Editing a nanobody against deoxyribose-phosphate aldolase

The target is deoxyribose-phosphate aldolase from Methanobrevibacter, or possibly one domain of it. The site lies mainly on two helices and neighboring loops, where hydrophobic side chains mix with polar and charged ones. All structures and binding outcomes here are computed predictions, not measurements.

Target sequence: MYKIKNSKELASLINCINLNNMISEEEMEEYLDKVGELNFNSITISPTYVSLAKEKLADSTTKISTVVGFPLGFETTEGKVAQAAKALEDGADEIEAVINLNHLKDHKYNLIHEELSQLRELLGDKTLKVIVEMQAIEDSEKASIAKVLEENKVDFIKTSAGFIAPDNIYSKVN

Starting binder, a 114-residue nanobody: QVQLVESGGGLVQAGGSLRLSCAASGSLSSINIRGWYRQAPGKQRELVAAIVGGGLTYYADSVKGRFTLSRDNAKNTVYLQMNSLKPEDTAVYYCNVLDMEEYWGQGTQVTVSS

Modelled complex:
């Protein structure tokens, strides 16, 4: 296990989130300038600012991540796919999708699978993350959803309680 | 321009505790990394612990479980609580802030006697 040598190396391992729904373009530009100086591993920002981030981070290694179906996940599959397609067009490197918890509670795992399959196809090899509120679901539901995520080659799962993937340090810097 | 003032070092017996303080004067951006490095005699300076703007913490394996970072935003101060100290923790401890620029304190000596 390697040792983190300094704060710059630490920054390069951090995935930042700024989903402030009240942030102005000017405030977002200031945020992006700071992110670019520190070279965080990734940032997760609202879809509205993906093209701005693509421009501002052109010389940075920081990956641009955004959300679809955020935060409740109850949008239609067609809506989430359209959100993802637009985000990719605007320059997103990664997509974070909230699964449909209504379908999960109805045990309609085939509908969750169909949605993720369409997102996977759209993204190709790009990183697909899935947001699941793990504290809100039962253990039997967790097993079923884990199988659906594996079948669709979901790269990461995110919860409000923490980040499950061992390769990333996840932080909120606001 | 930011200045960092460390305090809280000293001599303590093995198993004891110390709390280091690092107060920042001046303005820091909303995104910064604050932490502590240490340098023991004859060794390279190493990152000990860091806190990222919103509260995410990192600890070196050698101190995890014994050292705790905390912050007091009103005083613009970061603390390092060092418990269960060992002779191997003897070093000069430096406060560090990585912001748009990198700032260092002058260092404070921590000596842990066996």
């Amino acid at each position: 296990m390697y040792k983190i040598k300094n704060s710059k190396e630490l920054a390069s391992l951090i995935n930042c989130i700024n989903l402030n729904n009240m942030i102005s373009e000017e405030e977002m530009e200031e945020y992006l300038d700071k992110v670019g100086e520190l070279n965080f591993n990734s940032i997760t920002i609202s879809p509205t600012y993906v093209s701005l981030a693509k421009e501002k981070l052109a010389d940075s290694t920081t990956k641009i991540s955004t959300v679809v179906g955020f935060p409740l996940g109850f949008e239609t599959t067609e809506g989430k796919v359209a959100q993802a397609a637009k985000a990719l067009e605007d320059g997103a490197d990664e997509i974070e999708a909230v699964i449909n918890l209504n379908h999960l509670k109805d045990h309609k795992y085939n509908l969750i699978h169909e949605e993720l399959s369409q997102l996977r196809e759209l993204l190709g090899d790009k990183t697909l993350k899935v947001i699941v509120e793990m504290q809100a679901i039962e253990d039997s539901e967790k097993a079923s959803i884990a199988k659906v995520l594996e079948e669709n080659k979901v790269d990461f799962i995110k919860t409000s309680a923490g980040f499950i993937a061992p390769d990333n340090i996840y932080s909120k810097v606001n | 321009q930011v200045q960092l003032v460390e305090s809280g070092g000293g001599l303590v017996q093995a198993g004891g505790s110390l709390r280091l303080s690092c107060a920042a004067s001046g303005s820091l951006s909303s995104i910064n990394i604050r932490g502590w490095y240490r340098q023991a005699p004859g060794k390279q300076r190493e990152l000990v612990a860091a806190i990222v703007g919103g509260g995410l913490t990192y600890y070196a394996d050698s101190v995890k479980g014994r050292f705790t970072l905390s912050r007091d935003n009103a005083k613009n101060t970061v603390y390092l609580q060092m418990n269960s100290l060992k002779p191997e923790d003897t070093a000069v401890y430096y406060c560090n802030v990585l912001d748009m620029e990198e700032y260092w304190g002058q260092g404070t000596q921590v000596t842990v006697s066996s």

Numbering is sequential along each chain, with no antibody scheme. Every edit is to the binder, and each mutant is built on the best design so far.

1. Problem: L98F enlarges a CDR3 leucine that rests against target S7, K8 and L38. Is it predicted to help binding, hinder it, or neither? Solution: It is a predicted hindrance, so the starting design stays. The mutant cannot be placed reliably on the target. A rigid ring may fit this spot less well than leucine.

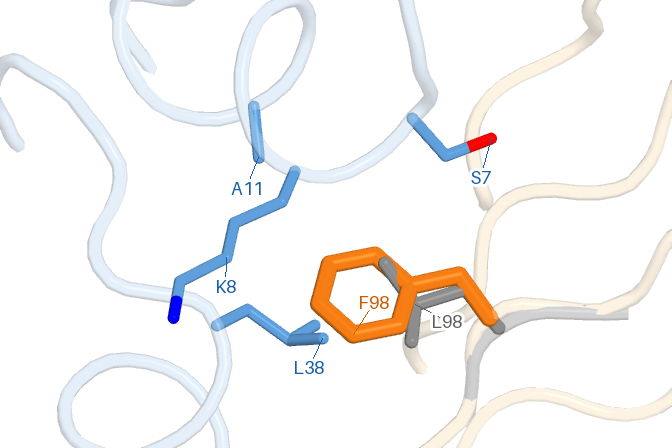
L98F beside target S7, K8, A11 and L38, with the old side chain gray, the new one orange and target residues blue. In every panel, a dashed line is a polar contact in that particular model; the text follows the consensus of the predictions, so the two can differ.

2. Problem: D99S removes a negative charge from a CDR3 residue that grazes target L38. Is the target predicted to be held more firmly? Solution: Yes, modelled binding is firmer, and D99S is carried forward. Serine also only grazes L38, while binder S29 and M100 stop packing against target K34. The contacts do not explain the gain, though shedding a charge near target E37 may help.

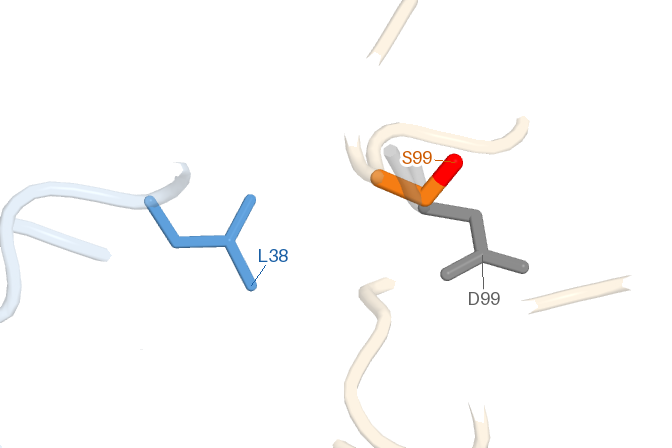
D99S beside target L38.

3. Problem: N32D makes an acid of a CDR1 asparagine that brushes target L38. Which way, if any, does predicted binding move? Solution: It stays about level, and the edit is not kept. D32 has no stable target contact. Binder S30 loses its hydrogen bond to target K34, and binder L56 leaves target I169. Perhaps in compensation, binder N96 hydrogen-bonds to target S7, and binder S29 and M100 return to K34.

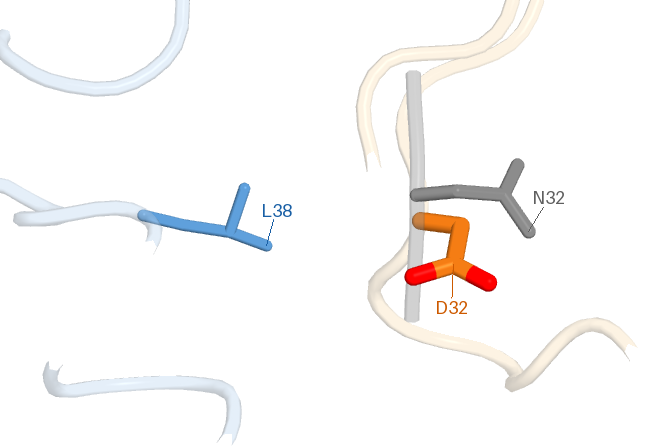
N32D beside target L38.

4. Problem: L56Y replaces a CDR2 leucine lying against target I14 and I169, and M100E replaces a CDR3 methionine against target E37. What is the verdict? Solution: Favorable: predicted binding is stronger, and both edits are kept. Y56 packs against I169 alone, and binder V52 gains target L10. E100 puts a like charge near E37, so the CDR2 packing seems the likelier benefit, but neither edit is tested alone.

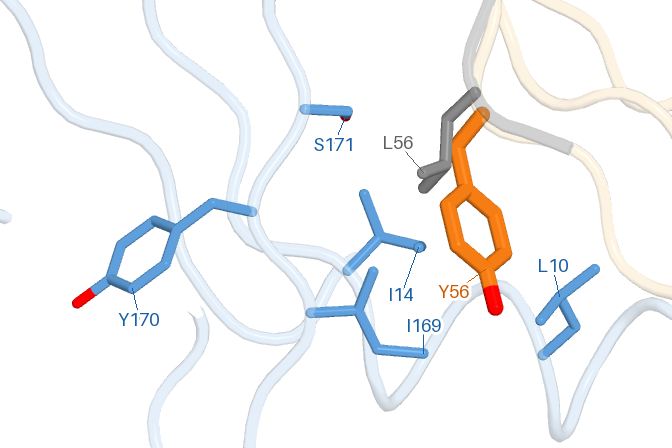
L56Y among target L10, I14, I169, Y170 and S171.

5. Problem: N32I puts a branched hydrophobic side chain where asparagine lightly touches target L38. Which is predicted to bind more tightly, this mutant or the best design so far? Solution: The best design so far, by a wide computed margin. The mutant has no dependable bound arrangement. Since aspartate is tolerated here, the loop may need a small polar residue to hold its shape.

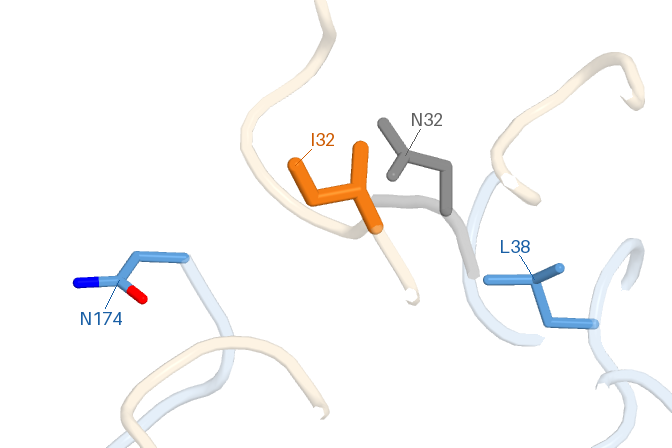
N32I near target L38 and N174.

6. Problem: S30Y, I31T and L98Y come together. Binder S30 hydrogen-bonds to target K34, I31 sits against target Y31, K34, F40 and V173, and L98 meets target S7, K8 and L38. Help, hindrance or neither? Solution: A large predicted hindrance, and all are dropped. Y30 only skims K34, T31 trades Y31 and V173 for L38, and binder V52 loses target L10. Y98 keeps leucine's partners. The lost hydrogen bond and hydrophobic packing are plausible causes, though the edits cannot be separated.

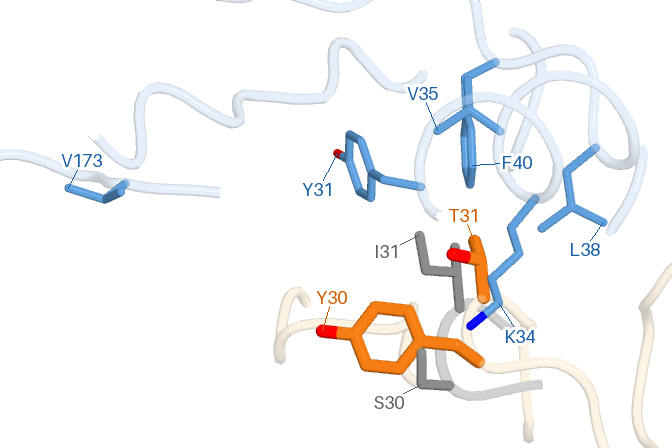
I31T and S30Y with target Y31, K34, V35, L38, F40 and V173.

7. Problem: I33V shortens a side chain against target S7 and A11, while A50S and G54Y alter CDR2 residues that just reach target L10 and K172, respectively. Is the modelled hold any firmer? Solution: No, it is predicted to be less firm, so none is kept. V33 loses A11, S50 brushes S7 and L10, and Y54 finds no lasting partner. Binder N96 gains a hydrogen bond to S7, which may not repay the lost packing.

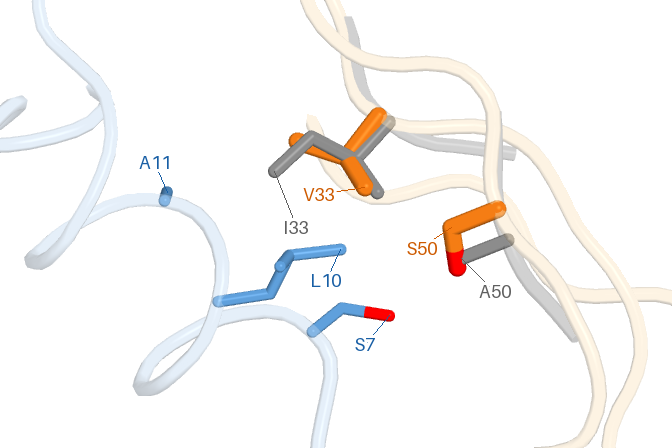
I33V and A50S with target S7, L10 and A11.

8. Problem: A50G removes a methyl group that grazes target L10, and L98I moves the branch point of the side chain against target S7, K8 and L38. Which way does predicted binding go? Solution: Sharply downward, and both edits are discarded. No trustworthy complex emerges. Glycine may loosen the start of CDR2, or isoleucine may fit poorly despite matching leucine in size.

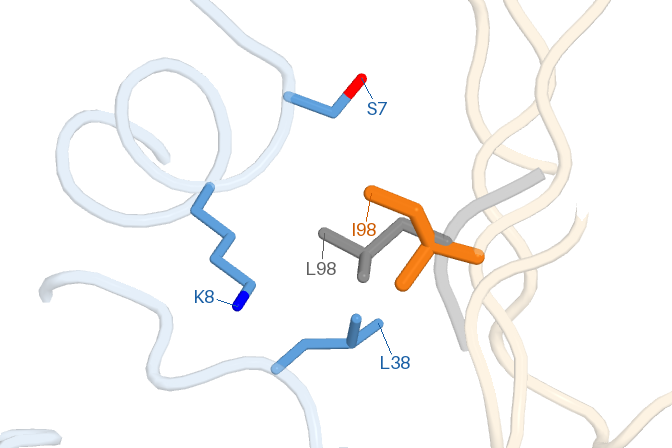
L98I, overlaid on the earlier design's pose, with target S7, K8 and L38.

9. Problem: G53S and Y59F in CDR2 join E101Q in CDR3, all at positions without stable target contact. What is the verdict? Solution: Favorable: computed binding is stronger, and all three are carried forward. The new residues make no steady contacts either, while binder V52 loses target L10 and binder D61 loses target M1. The contacts leave the gain unexplained, though loop shape or reduced negative charge could contribute.

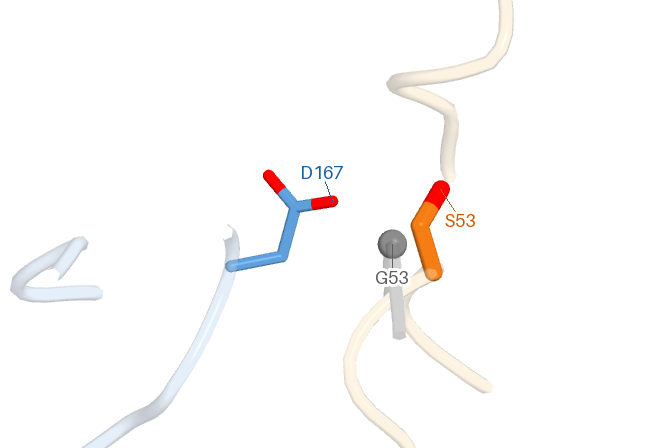
G53S with target D167.

10. Problem: A50Y puts a large ring where alanine only skims target L10. Does the mutant or the best design so far have the tighter predicted binding? Solution: The best design so far, by a long way, so alanine stays. The mutant finds no convincing placement, which suggests too little room for tyrosine between binder and target.

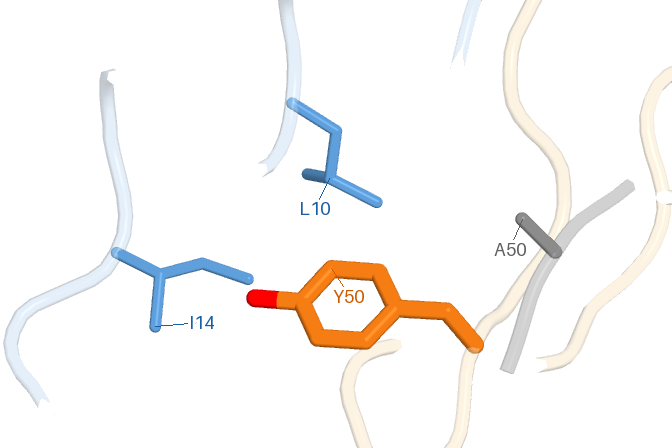
A50Y near target L10 and I14.

11. Problem: I31T and I33V are now paired. Binder I31 nestles against target Y31, K34, L38 and F40, and I33 against target A11. Do they help, hinder or do neither? Solution: They greatly hinder predicted binding and are dropped. T31 loses target Y31, V33 shifts from A11 to target S7, and binder Y56 leaves target I169, although binder N96 gains a hydrogen bond to S7. CDR1 probably needs the hydrophobic bulk of one or both isoleucines.

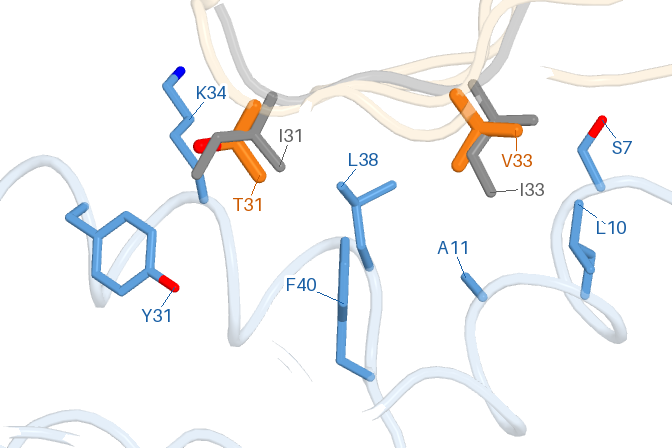
I31T and I33V with target S7, A11, Y31, K34, L38 and F40.

12. Problem: G54V changes a glycine with no regular partner, Y56L restores leucine where tyrosine meets target I169, and L98Q puts an amide against target S7, K8 and L38. Is the target expected to be bound more firmly? Solution: No, far less firmly in the prediction, and none is kept. V54 stays unengaged, L56 moves to target I14, and Q98 loses L38. Binder Y37 loses a hydrogen bond to S7, while binder D61 regains target M1. Polar glutamine may be a poor neighbor for L38, but it is not tested alone.

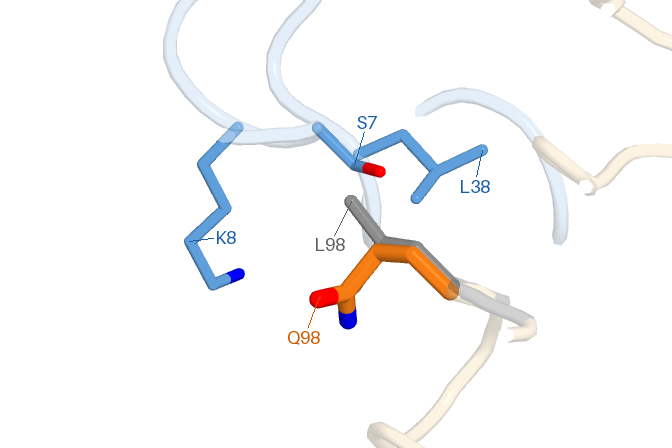
L98Q with target S7, K8 and L38.

13. Problem: G54R gives a long, positive side chain to a CDR2 position lacking steady target contact. What is the direction of any change? Solution: Downward: predicted binding deteriorates, and glycine stays. R54 merely brushes target I164. The loop may rely on glycine's backbone freedom, with arginine offering little in exchange.

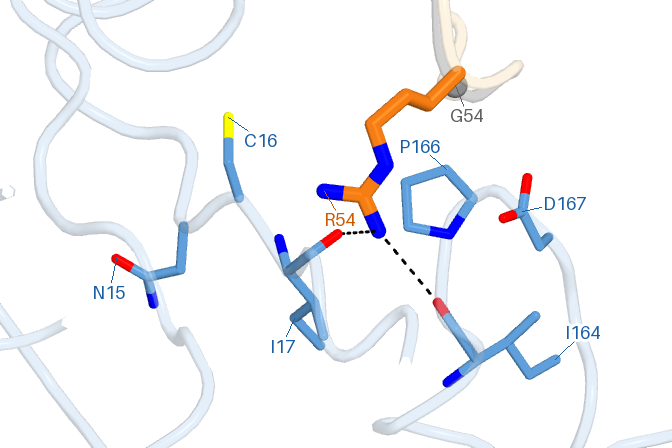
G54R with target N15, C16, I17, I164, P166 and D167.

14. Problem: N96Y enlarges a CDR3 asparagine in faint contact with target S7. What is the verdict? Solution: Unfavorable: predicted binding is much weaker, and the edit is rejected. No reliable pose is found. Asparagine is close enough to hydrogen-bond to S7 in some mutants, so tyrosine may crowd that helix.

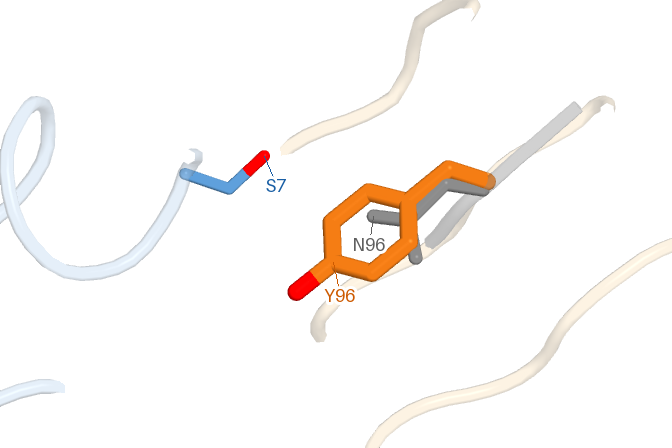
N96Y, overlaid on the earlier design's pose, with target S7.

15. Problem: S29E alters a serine grazing target K34, Y58E replaces a ring against target I4 and L10, and L98V shortens the leucine against target S7, K8 and L38. Which is modelled to bind more tightly, the mutant or the best design so far? Solution: The best design so far keeps its place, with a large predicted lead. The binder shifts: E29 has no stable contact, E58 keeps only I4, and V98 moves to target F40. Binder S30 and I31 lose target K34, and I31 also loses target Y31. New contacts, including a salt bridge from binder D61 to target K3, apparently cannot replace the original fit.

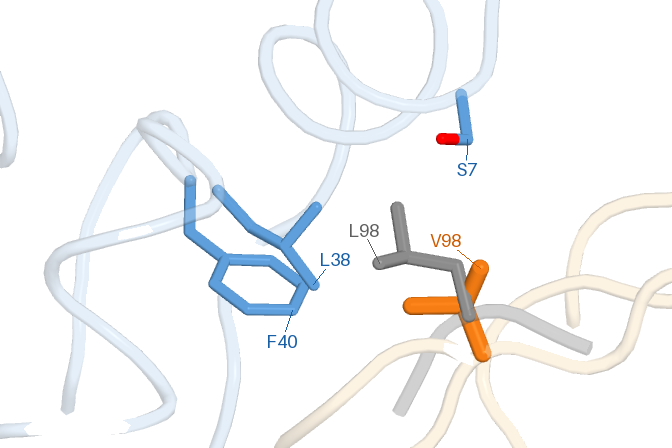
L98V, with the old binder overlaid on the new pose, beside target S7, L38 and F40.

16. Problem: G54T replaces the unengaged glycine, Y56P removes the ring against target I169, and L98M offers an unbranched chain to target S7, K8 and L38. Help, hindrance or neither? Solution: A predicted hindrance, so none is kept. M98 retains leucine's partners, but neither T54 nor P56 holds the target, and binder Y37 loses a hydrogen bond to S7. Lost packing and a stiffer CDR2 may be responsible, though methionine could share the blame.

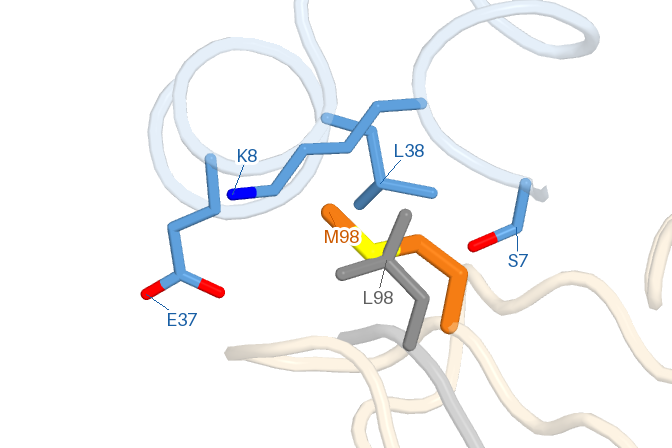
L98M with target S7, K8, E37 and L38.

17. Problem: I33W enlarges the residue against target A11, L98Y enlarges the one against target S7, K8 and L38, and S99V replaces a serine skimming target E37 and L38. Is the predicted hold firmer? Solution: No, it is computed to be far less firm, and the edits are dropped. The mutant cannot be positioned with confidence. Two large rings may be too much to fit against the same target helix.

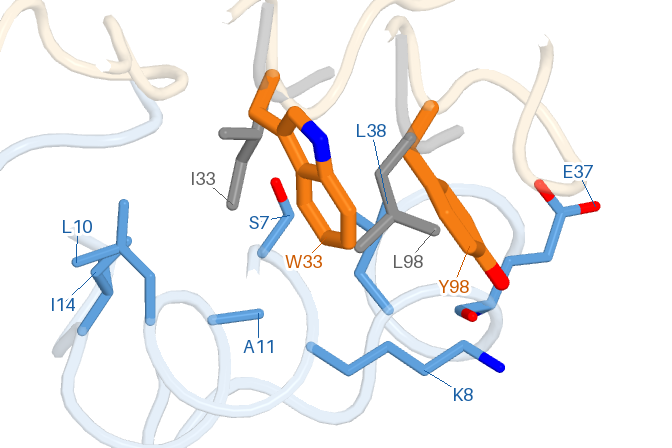
I33W and L98Y, overlaid on the earlier design's pose, with target S7, K8, A11, E37 and L38.

18. Problem: V52L lengthens the residue against target I14, S53R changes a serine without a steady partner, and L98D brings an acid to target S7, K8 and L38. Which way does predicted binding move? Solution: Steeply downward, and none is kept. No credible bound arrangement appears. Burying aspartate against L38 may be costly even with K8 nearby, although the CDR2 edits could also interfere.

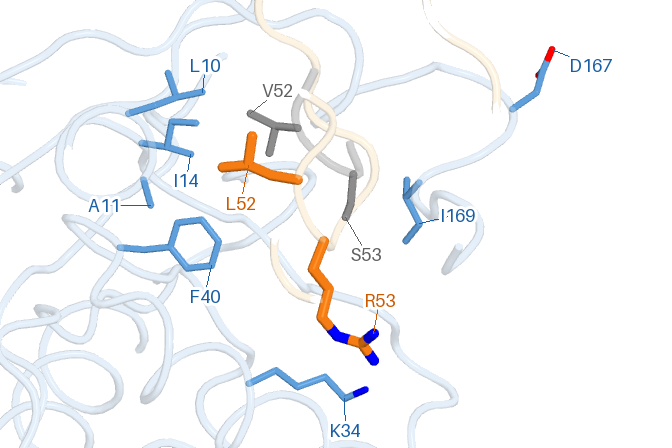
V52L and S53R with target L10, A11, I14, D167 and I169.

The best design overall is mutant 9, which carries G53S, L56Y, Y59F, D99S, M100E and E101Q. Its predicted binding is far better than that of the start, and its modelled interface is moderately confident.

Final sequence: QVQLVESGGGLVQAGGSLRLSCAASGSLSSINIRGWYRQAPGKQRELVAAIVSGGYTYFADSVKGRFTLSRDNAKNTVYLQMNSLKPEDTAVYYCNVLSEQEYWGQGTQVTVSS

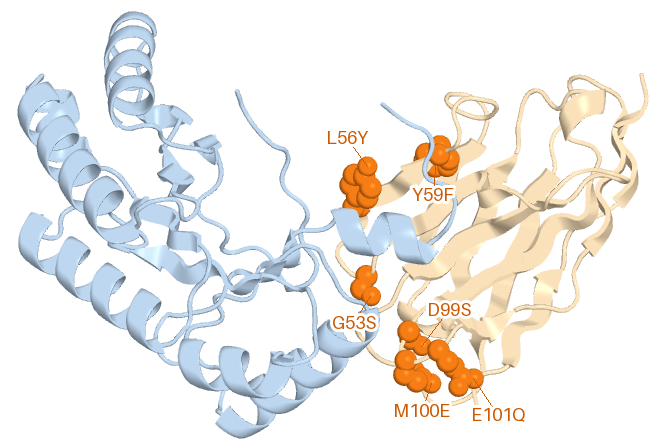
The final complex, with the target pale blue, the binder pale orange and side chains that differ from the start as orange spheres.

For this target, the predictions favor medium-sized hydrophobic side chains against the helices: binder I31 on target Y31, K34, L38 and F40, binder I33 on target A11, and binder L98 on target S7, K8 and L38. Every mutant replacing one of these fares worse, although only L98F does so in isolation. In CDR2, they favor valine at 52 against target I14, and tyrosines at 56 against target I169 and at 58 against target I4 and L10.

Around this core, binder S30 hydrogen-bonds to target K34. The framework contributes too: binder Y37 hydrogen-bonds to target S7 and joins binder L47 against target N6, while binder E46 forms a salt bridge with target K3. The predicted gains come from edits around the edges, with serine for aspartate at binder position 99 the only one isolated.

The predictions favor keeping binder position 32 small and polar, 50 and 96 compact, and 54 a glycine. They argue against large rings at 50, 96 or 98, against trimming both CDR1 isoleucines, and, less directly, against putting acids in place of the packing side chains at 58 and 98.